The target was plantacyanin, with the sequence: MAGGISRVWPVGDSAGWTFGVFRWPNYKPFEAGDVLLFHYKPGMHNVVQVGLQQYEMCELSGKATVWSSGDDHVILNRGMSYFISCMPGDCQRGMKIAVTAR

The starting minibinder was: MSVAEIFLEYIKKYPKYIAKYYAKYYTLEEIDELIEYFKNAKGISEDNRRIMLKFLKFMKEEREKEGDGDVIDDEAVRRSFLKNLKKIAEGLQ

Structure prediction before any mutation:
């Protein structure tokens, strides 16, 4: 198993956490322990970790982890993780990502 | 918790910011209709009614600055905003 320092991934690259970033995770070699950095203007958006169903439907149910600082550092667990912005319209406009970490 | 519950908390904390963003999607007439809707809403607490009316007043002020008639035609945003305002008006039930 290759040893290494956890990588920090700026979501959306230079564009940041914004509309239409859903393809940003494609083909990236995420690993458990890596950090997603969500950069955005506080009060405009948020980051909500959700399940697959909520991700697909742009809804919340049950308890959800919410970050709202505008500079959120989220550590990836192994497997699939789903993140949306739940401000009205954001998720529907593609402000969501599905990430697979090895 | 629900999107409407989170959105109300954002309105409480950042009322002018949120108002400025969503004001771009509605005409002055539509904002006036929303104000009247919340004045007459029967499911909402008086505290939340006051919060929402203040927010909608900010939204009207922001719309006035941007001029009447040039709204952003984005149905996903417009529909989601109205859906969540309806939930707030109905008491988040």
């Amino acid at each position: 198993m290759a040893g290494g320092i956890s990588r920090v991934w700026p979501v959306g690259d230079s564009a940041g956490w914004t509309f239409g970033v859903f393809r940003w995770p494609n083909y990236k070699p995420f690993e458990a322990g890596d950090v997603l950095l969500f950069h955005y203007k506080p009060g405009m958006h948020n980051v909500v970790q959700v399940g697959l169903q909520q991700y697909e439907m742009c809804e919340l149910s049950g308890k959800a982890t919410v970050w709202s600082s505008g500079d959120d550092h989220v550590i990836l667990n192994r497997g699939m993780s789903y993140f949306i912005s739940c401000m009205p319209g954001d998720c529907q406009r593609g402000m969501k990502i599905a990430v697979t970490a090895r | 918790m629900s999107v409407a519950e989170i959105f109300l908390e954002y309105i409480k904390k950042y009322p002018k910011y949120i108002a400025k963003y969503y004001a771009k999607y509605y005409t002055l007439e539509e904002i006036d209709e929303l104000i009247e809707y919340f004045k007459n809403a029967k499911g909402i607490s008086e505290d939340n009614r006051r919060i929402m009316l203040k927010f909608l007043k900010f939204m009207k002020e922001e719309r006035e600055k941007e001029g009447d008639g040039d709204v952003i035609d984005d149905e996903a945003v417009r529909r989601s905003f109205l859906k969540n305002l309806k939930k707030i008006a109905e008491g988040l039930q």

All the structures and outcomes that follow were predicted by a model, and none was measured in an experiment.

## Design 1: I6F and Y22V

The first design combined I6F with Y22V, and the calculation strongly disfavored it against its parent, the starting sequence. In the parent, binder I6 in helix 1 rested against target C86, while binder Y22 in helix 2 lay against target P88 and hydrogen-bonded to its backbone. Valine could not make that bond, but the edited binder had no reliable placement, so neither edit could be singled out.

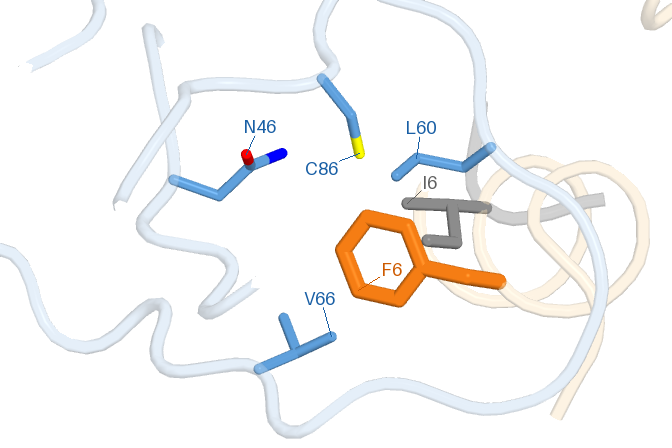
I6F near target N46, L60, V66 and C86, with the old side chain gray, the new one orange and target residues blue. Each close-up shows one of several predicted models, with close polar atoms joined by dashes; the discussion ignores those that don't recur across predictions.

## Design 2: F7M and Y25F

F7M with Y25F was also strongly disfavored. The binder's F7 ring had covered target M87 and P88, and its Y25 had hydrogen-bonded to target R93. Losing a flat nonpolar face or a hydroxyl could each have mattered, but the new complex was too uncertain to tell.

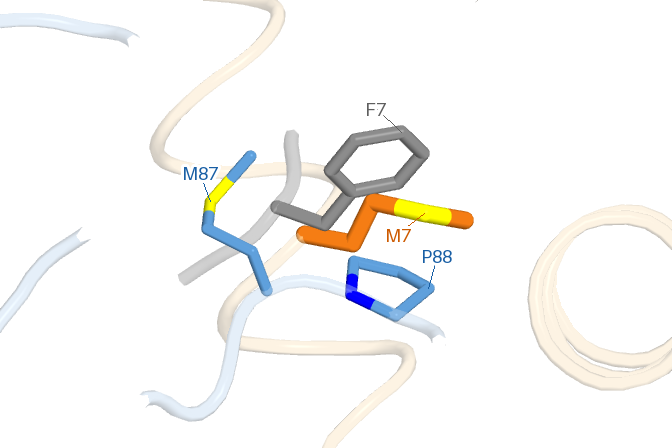
F7M beside target M87 and P88.

## Design 3: E9D and E66R

Next came E9D and E66R, which the calculation disfavored by a wide margin. Neither binder glutamate, in helices 1 and 4, had kept steady contact with the target, yet the model could no longer place the binder with confidence. The contacts did not explain this.

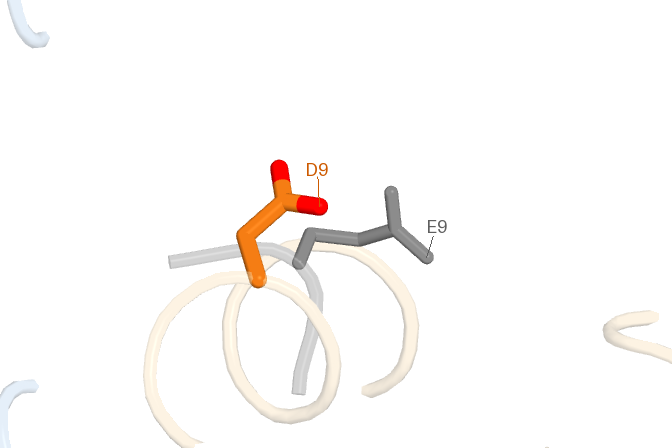
E9D, with no target residue close enough to draw.

## Design 4: I18M and A76K

Pairing I18M with A76K gave a heavily disfavored design. Binder I18 had only grazed target G43 and M87, and binder A76, in helix 5, had brushed target G89, Q92 and R93. A lysine near that arginine may have brought charge repulsion, though two edits and an unreliable complex left this a guess.

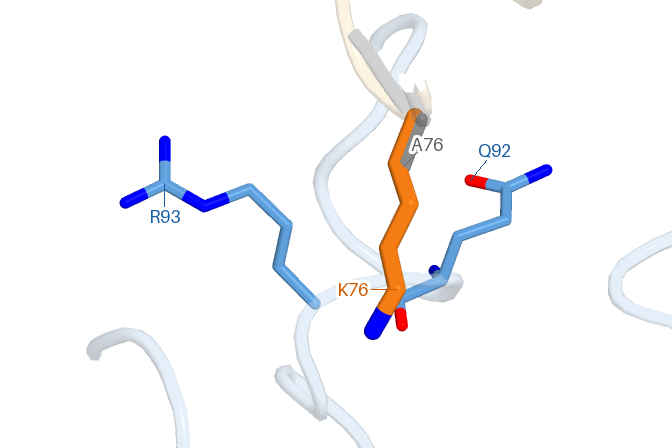
A76K near target Q92 and R93, with the variant laid onto the parent's pose.

## Design 5: S2Y and V3N

S2Y and V3N, at the binder's amino end, were strongly disfavored together. Where serine had scarcely reached target L60, tyrosine lay against target L60, G62 and K63. Binder V3 had touched target L60 and C86; asparagine kept the former and hydrogen-bonded to its backbone, but left the latter. Binder Y10 also lost its bond to the backbone of target H45, so the added contacts apparently did not repay the losses.

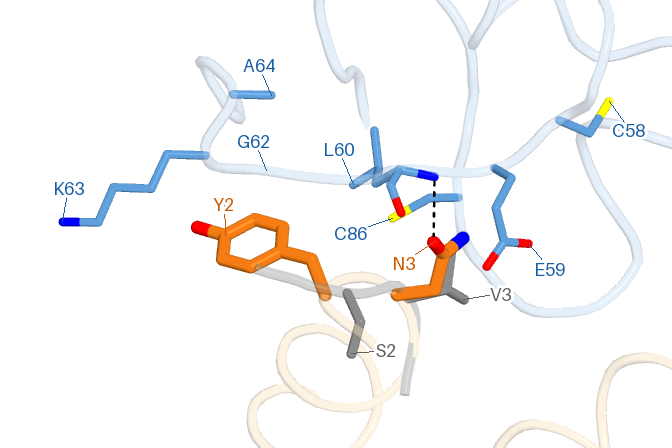
S2Y and V3N among target residues including L60, G62, K63 and C86.

## Design 6: Y22F and A76Y

With Y22F and A76Y, the design was sharply disfavored. The first edit removed the hydroxyl that had bonded to the backbone of target P88, and the second put a large ring where alanine had skimmed target G89, Q92 and R93. Either might have hurt, and no trustworthy arrangement emerged.

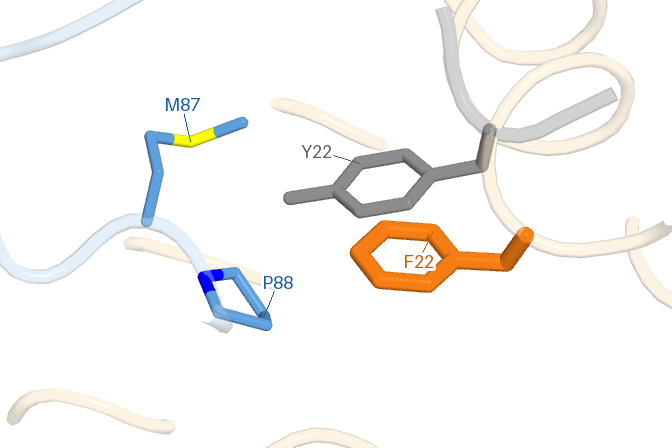
Y22F next to target M87 and P88.

## Design 7: I6W

The single edit I6W was strongly disfavored by the calculation. Isoleucine had sat against target C86, whereas with tryptophan the binder found no dependable position. The site probably had little room for a bulky ring, which would also fit design 1.

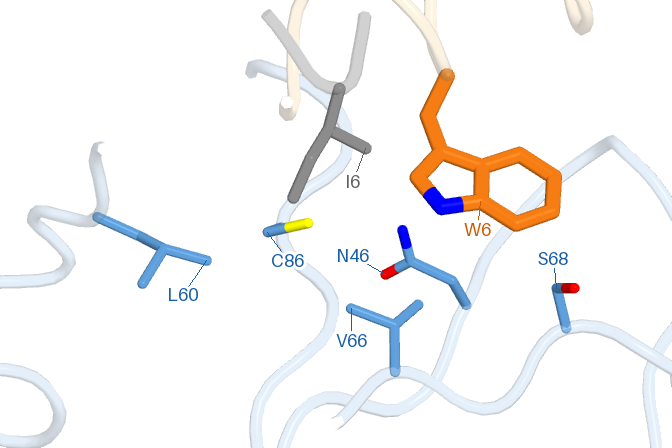
I6W near target N46, L60, V66, S68 and C86.

## Design 8: Y14M

Y14M, in the loop between the binder's first two helices, was heavily disfavored. Tyrosine had lain on target G43, but methionine met target M87 instead, and the binder shifted. Its V3 and I6 gained contacts around target S61, G62 and V66, while its V3 left target C86, its F7 left target M87, and its M1 lost a backbone bond to target G62. Glycine exposes backbone that a flat ring can cover, so the tyrosine may have helped keep the binder in register.

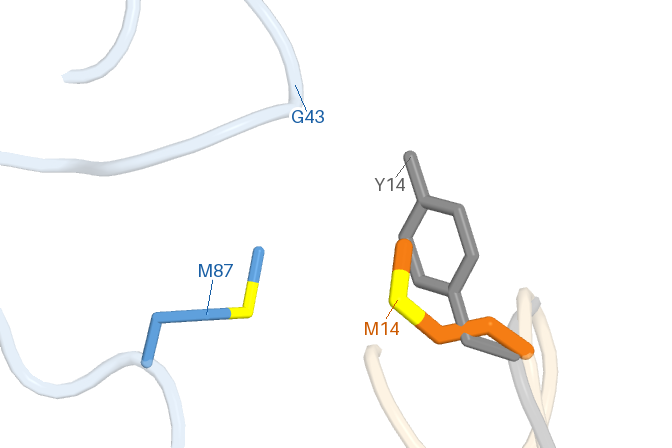
Y14M with target G43 and M87, the old binder laid onto the new pose.

## Design 9: V3Q and Y25W

V3Q with Y25W was favored by the calculation, and this design became the parent. Glutamine kept valine's contact with target L60 and hydrogen-bonded to the backbone of target C86, perhaps because it reached farther than the asparagine of design 5. Tryptophan gave up tyrosine's hydrogen bond to target R93, and binder D74 lost its salt bridge to the same arginine. Meanwhile, binder Y21, A76 and V77 gained contacts with target F19, Q92 and G89, respectively. Neither edit could take the credit alone.

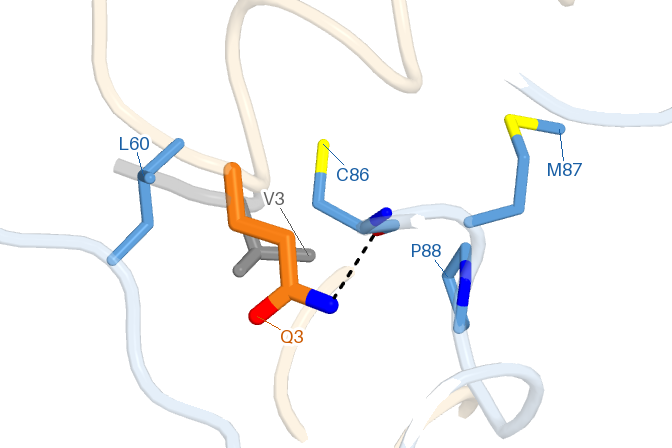
V3Q beside target L60, C86, M87 and P88.

## Design 10: I6M and F7L

Against the new parent, I6M with F7L was strongly disfavored. Methionine kept isoleucine's contact with target C86 and added L60 and V66, but leucine held only P88 of the target's M87 and P88 pair. Binder Q3 also came away from target L60, and binder S80 lost its bond to the backbone of target G89. Wider reach at one position seemed a poor trade for these losses.

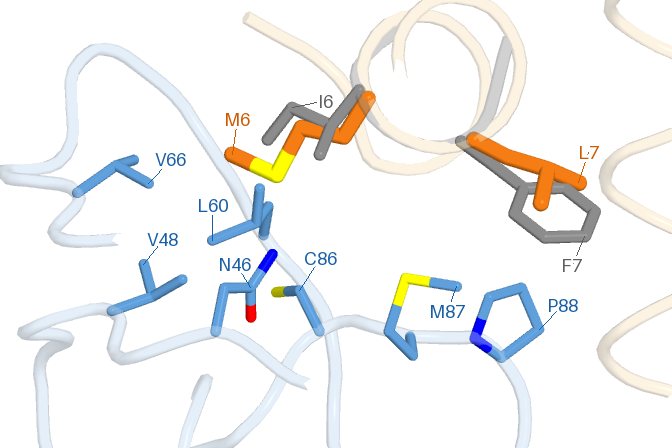
I6M and F7L among target residues including L60, V66, C86, M87 and P88.

## Design 11: D74W

D74W on its own was disfavored by a large margin. In this parent, the binder's loop aspartate made only marginal contact with target R93, and with tryptophan the complex became uncertain. A negative charge near the arginine may still have helped, or the ring may have been too large.

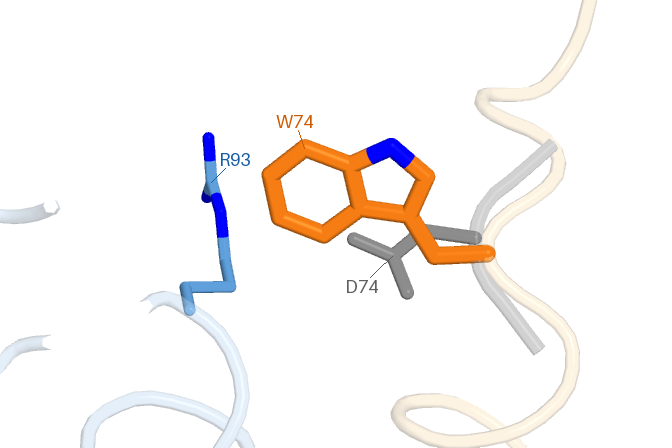
D74W near target R93, with the variant laid onto the parent's pose.

## Design 12: F81L and K83E

Two edits in binder helix 5, F81L and K83E, left the design strongly disfavored. The phenylalanine had just brushed target P88, and the lysine had no lasting target contact. Such sparse contacts did not explain why the binder could no longer be reliably placed.

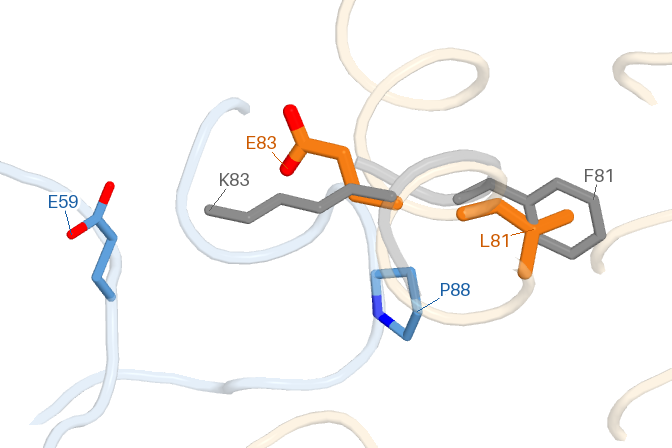
F81L and K83E with target E59 and P88.

## Design 13: Y22F

Y22F returned, now alone, and the calculation strongly disfavored it. The ring still lay against target P88, but the hydrogen bond to that residue's backbone was gone, and binder Y21 lost touch with target F19. Since only a hydroxyl had been removed, this was good evidence that its bond mattered to the predicted interface.

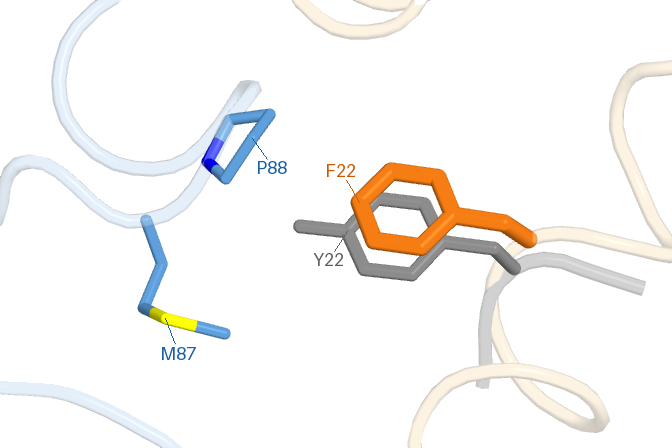
Y22F beside target M87 and P88.

## Design 14: Y17Q

Y17Q, in binder helix 2, was favored and was carried forward with V3Q and Y25W. Tyrosine had leaned on target G43 and M44. Glutamine kept the methionine contact and hydrogen-bonded to the backbone of target P42 and G43, suggesting that a flexible amide suited this loop better than a ring. Binder Y21 lost target F19 here too, so that loss was unlikely to explain design 13.

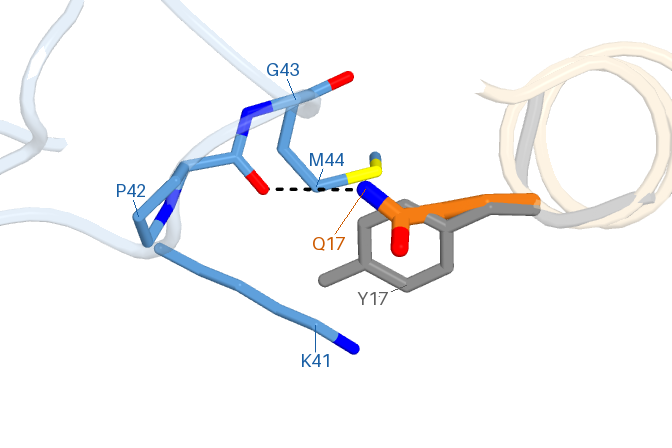
Y17Q alongside target K41, P42, G43 and M44.

## Design 15: F7M and F81W

The combination of F7M and F81W was heavily disfavored. Tryptophan made fuller contact with target P88 than binder F81 had, but methionine, like leucine before it, kept target P88 and lost M87. Binder Q3 no longer nestled against target C86, and binder S80 again lost its bond to target G89. The pattern suggested a need for phenylalanine at position 7, although that position was never edited alone.

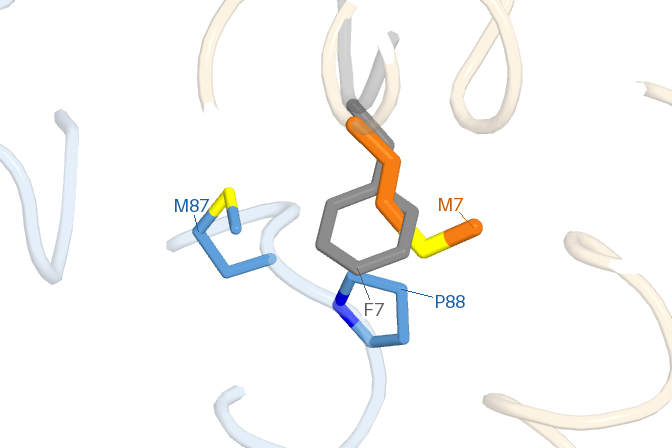
F7M next to target M87 and P88.

## Design 16: Y22F and N84L

Y22F together with N84L was disfavored by the calculation. Both new side chains touched target P88, as the old ones had, but the tyrosine's hydrogen bond was again missing. Binder Y14 gained contact with target P42, while binder V77 lost target R93. The setback was smaller than in design 13, but the parents differed, so leucine was not clearly the reason.

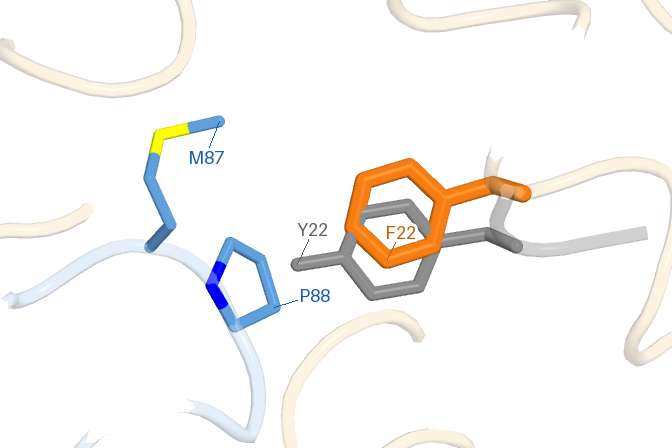
Y22F with target M87 and P88.

## Design 17: Y21K and W25Y

Y21K with W25Y was favored over the parent, and both edits were kept. Binder Y21 had touched target M44 and hydrogen-bonded to target R93. Lysine stayed against that methionine, bonded to its backbone and formed a salt bridge with target D90. The restored binder Y25 regained the bond to target R93 that tryptophan had lacked. Binder Q17 traded its bond to target G43 for packing against target K41 and G43, and binder Y14 reached target P42. The edits plausibly complemented each other by engaging both charged residues, but their contributions were not separated.

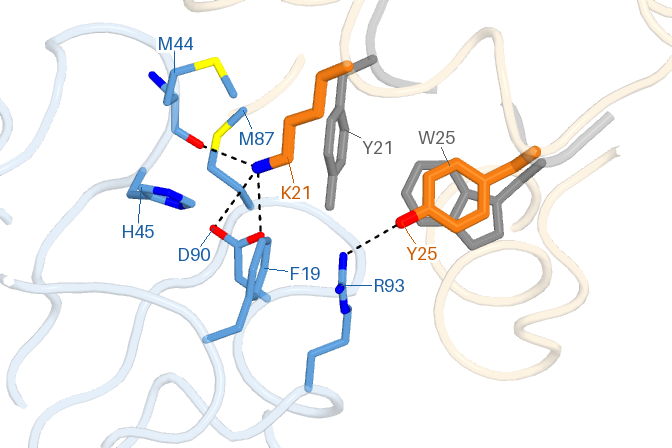
Y21K and W25Y among target residues including M44, D90 and R93.

## The final design and the target's preferences

Design 17 was the best overall, strongly favored over the start and with a confidently predicted interface. Its net edits were V3Q, Y17Q and Y21K, giving the sequence: MSQAEIFLEYIKKYPKQIAKKYAKYYTLEEIDELIEYFKNAKGISEDNRRIMLKFLKFMKEEREKEGDGDVIDDEAVRRSFLKNLKKIAEGLQ

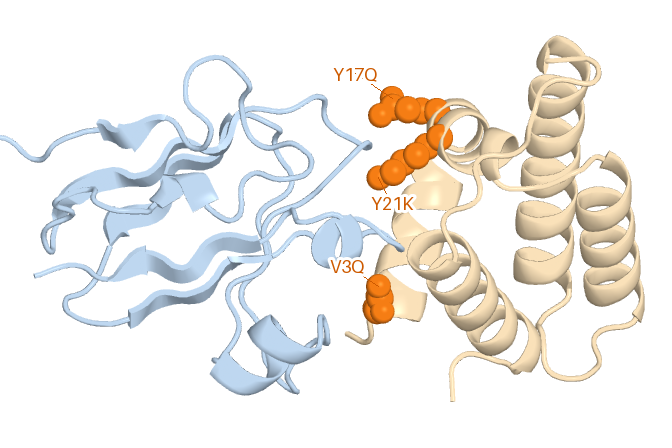
The whole final complex, with the target pale blue, the binder pale orange and the side chains changed by V3Q, Y17Q and Y21K as orange spheres.

The predictions favored a closely fitted cover over the target's C86, M87 and P88. On the binder, that meant isoleucine at 6, aromatic rings at 7 and 10, and tyrosine at 22 with its hydroxyl bonded to the target backbone. The binder's helix 5 added A76, V77, S80 and N84 along target P88, G89, Q92 and R93, and its Y14 ring covered target P42 and G43.

Around this center, the predictions favored long polar side chains that reached exposed backbone or a charge: glutamine at binder position 3 for target C86, glutamine at 17 for target P42, lysine at 21 for target M44 and D90, and tyrosine at 25 for target R93.

The clearest things to avoid in the binder, each disfavored as a single edit, were tryptophan at 6 or 74, methionine at 14 and loss of the hydroxyl at 22. Paired edits also argued against replacing its F7, and showed that extra contacts at one position did not ensure a better prediction.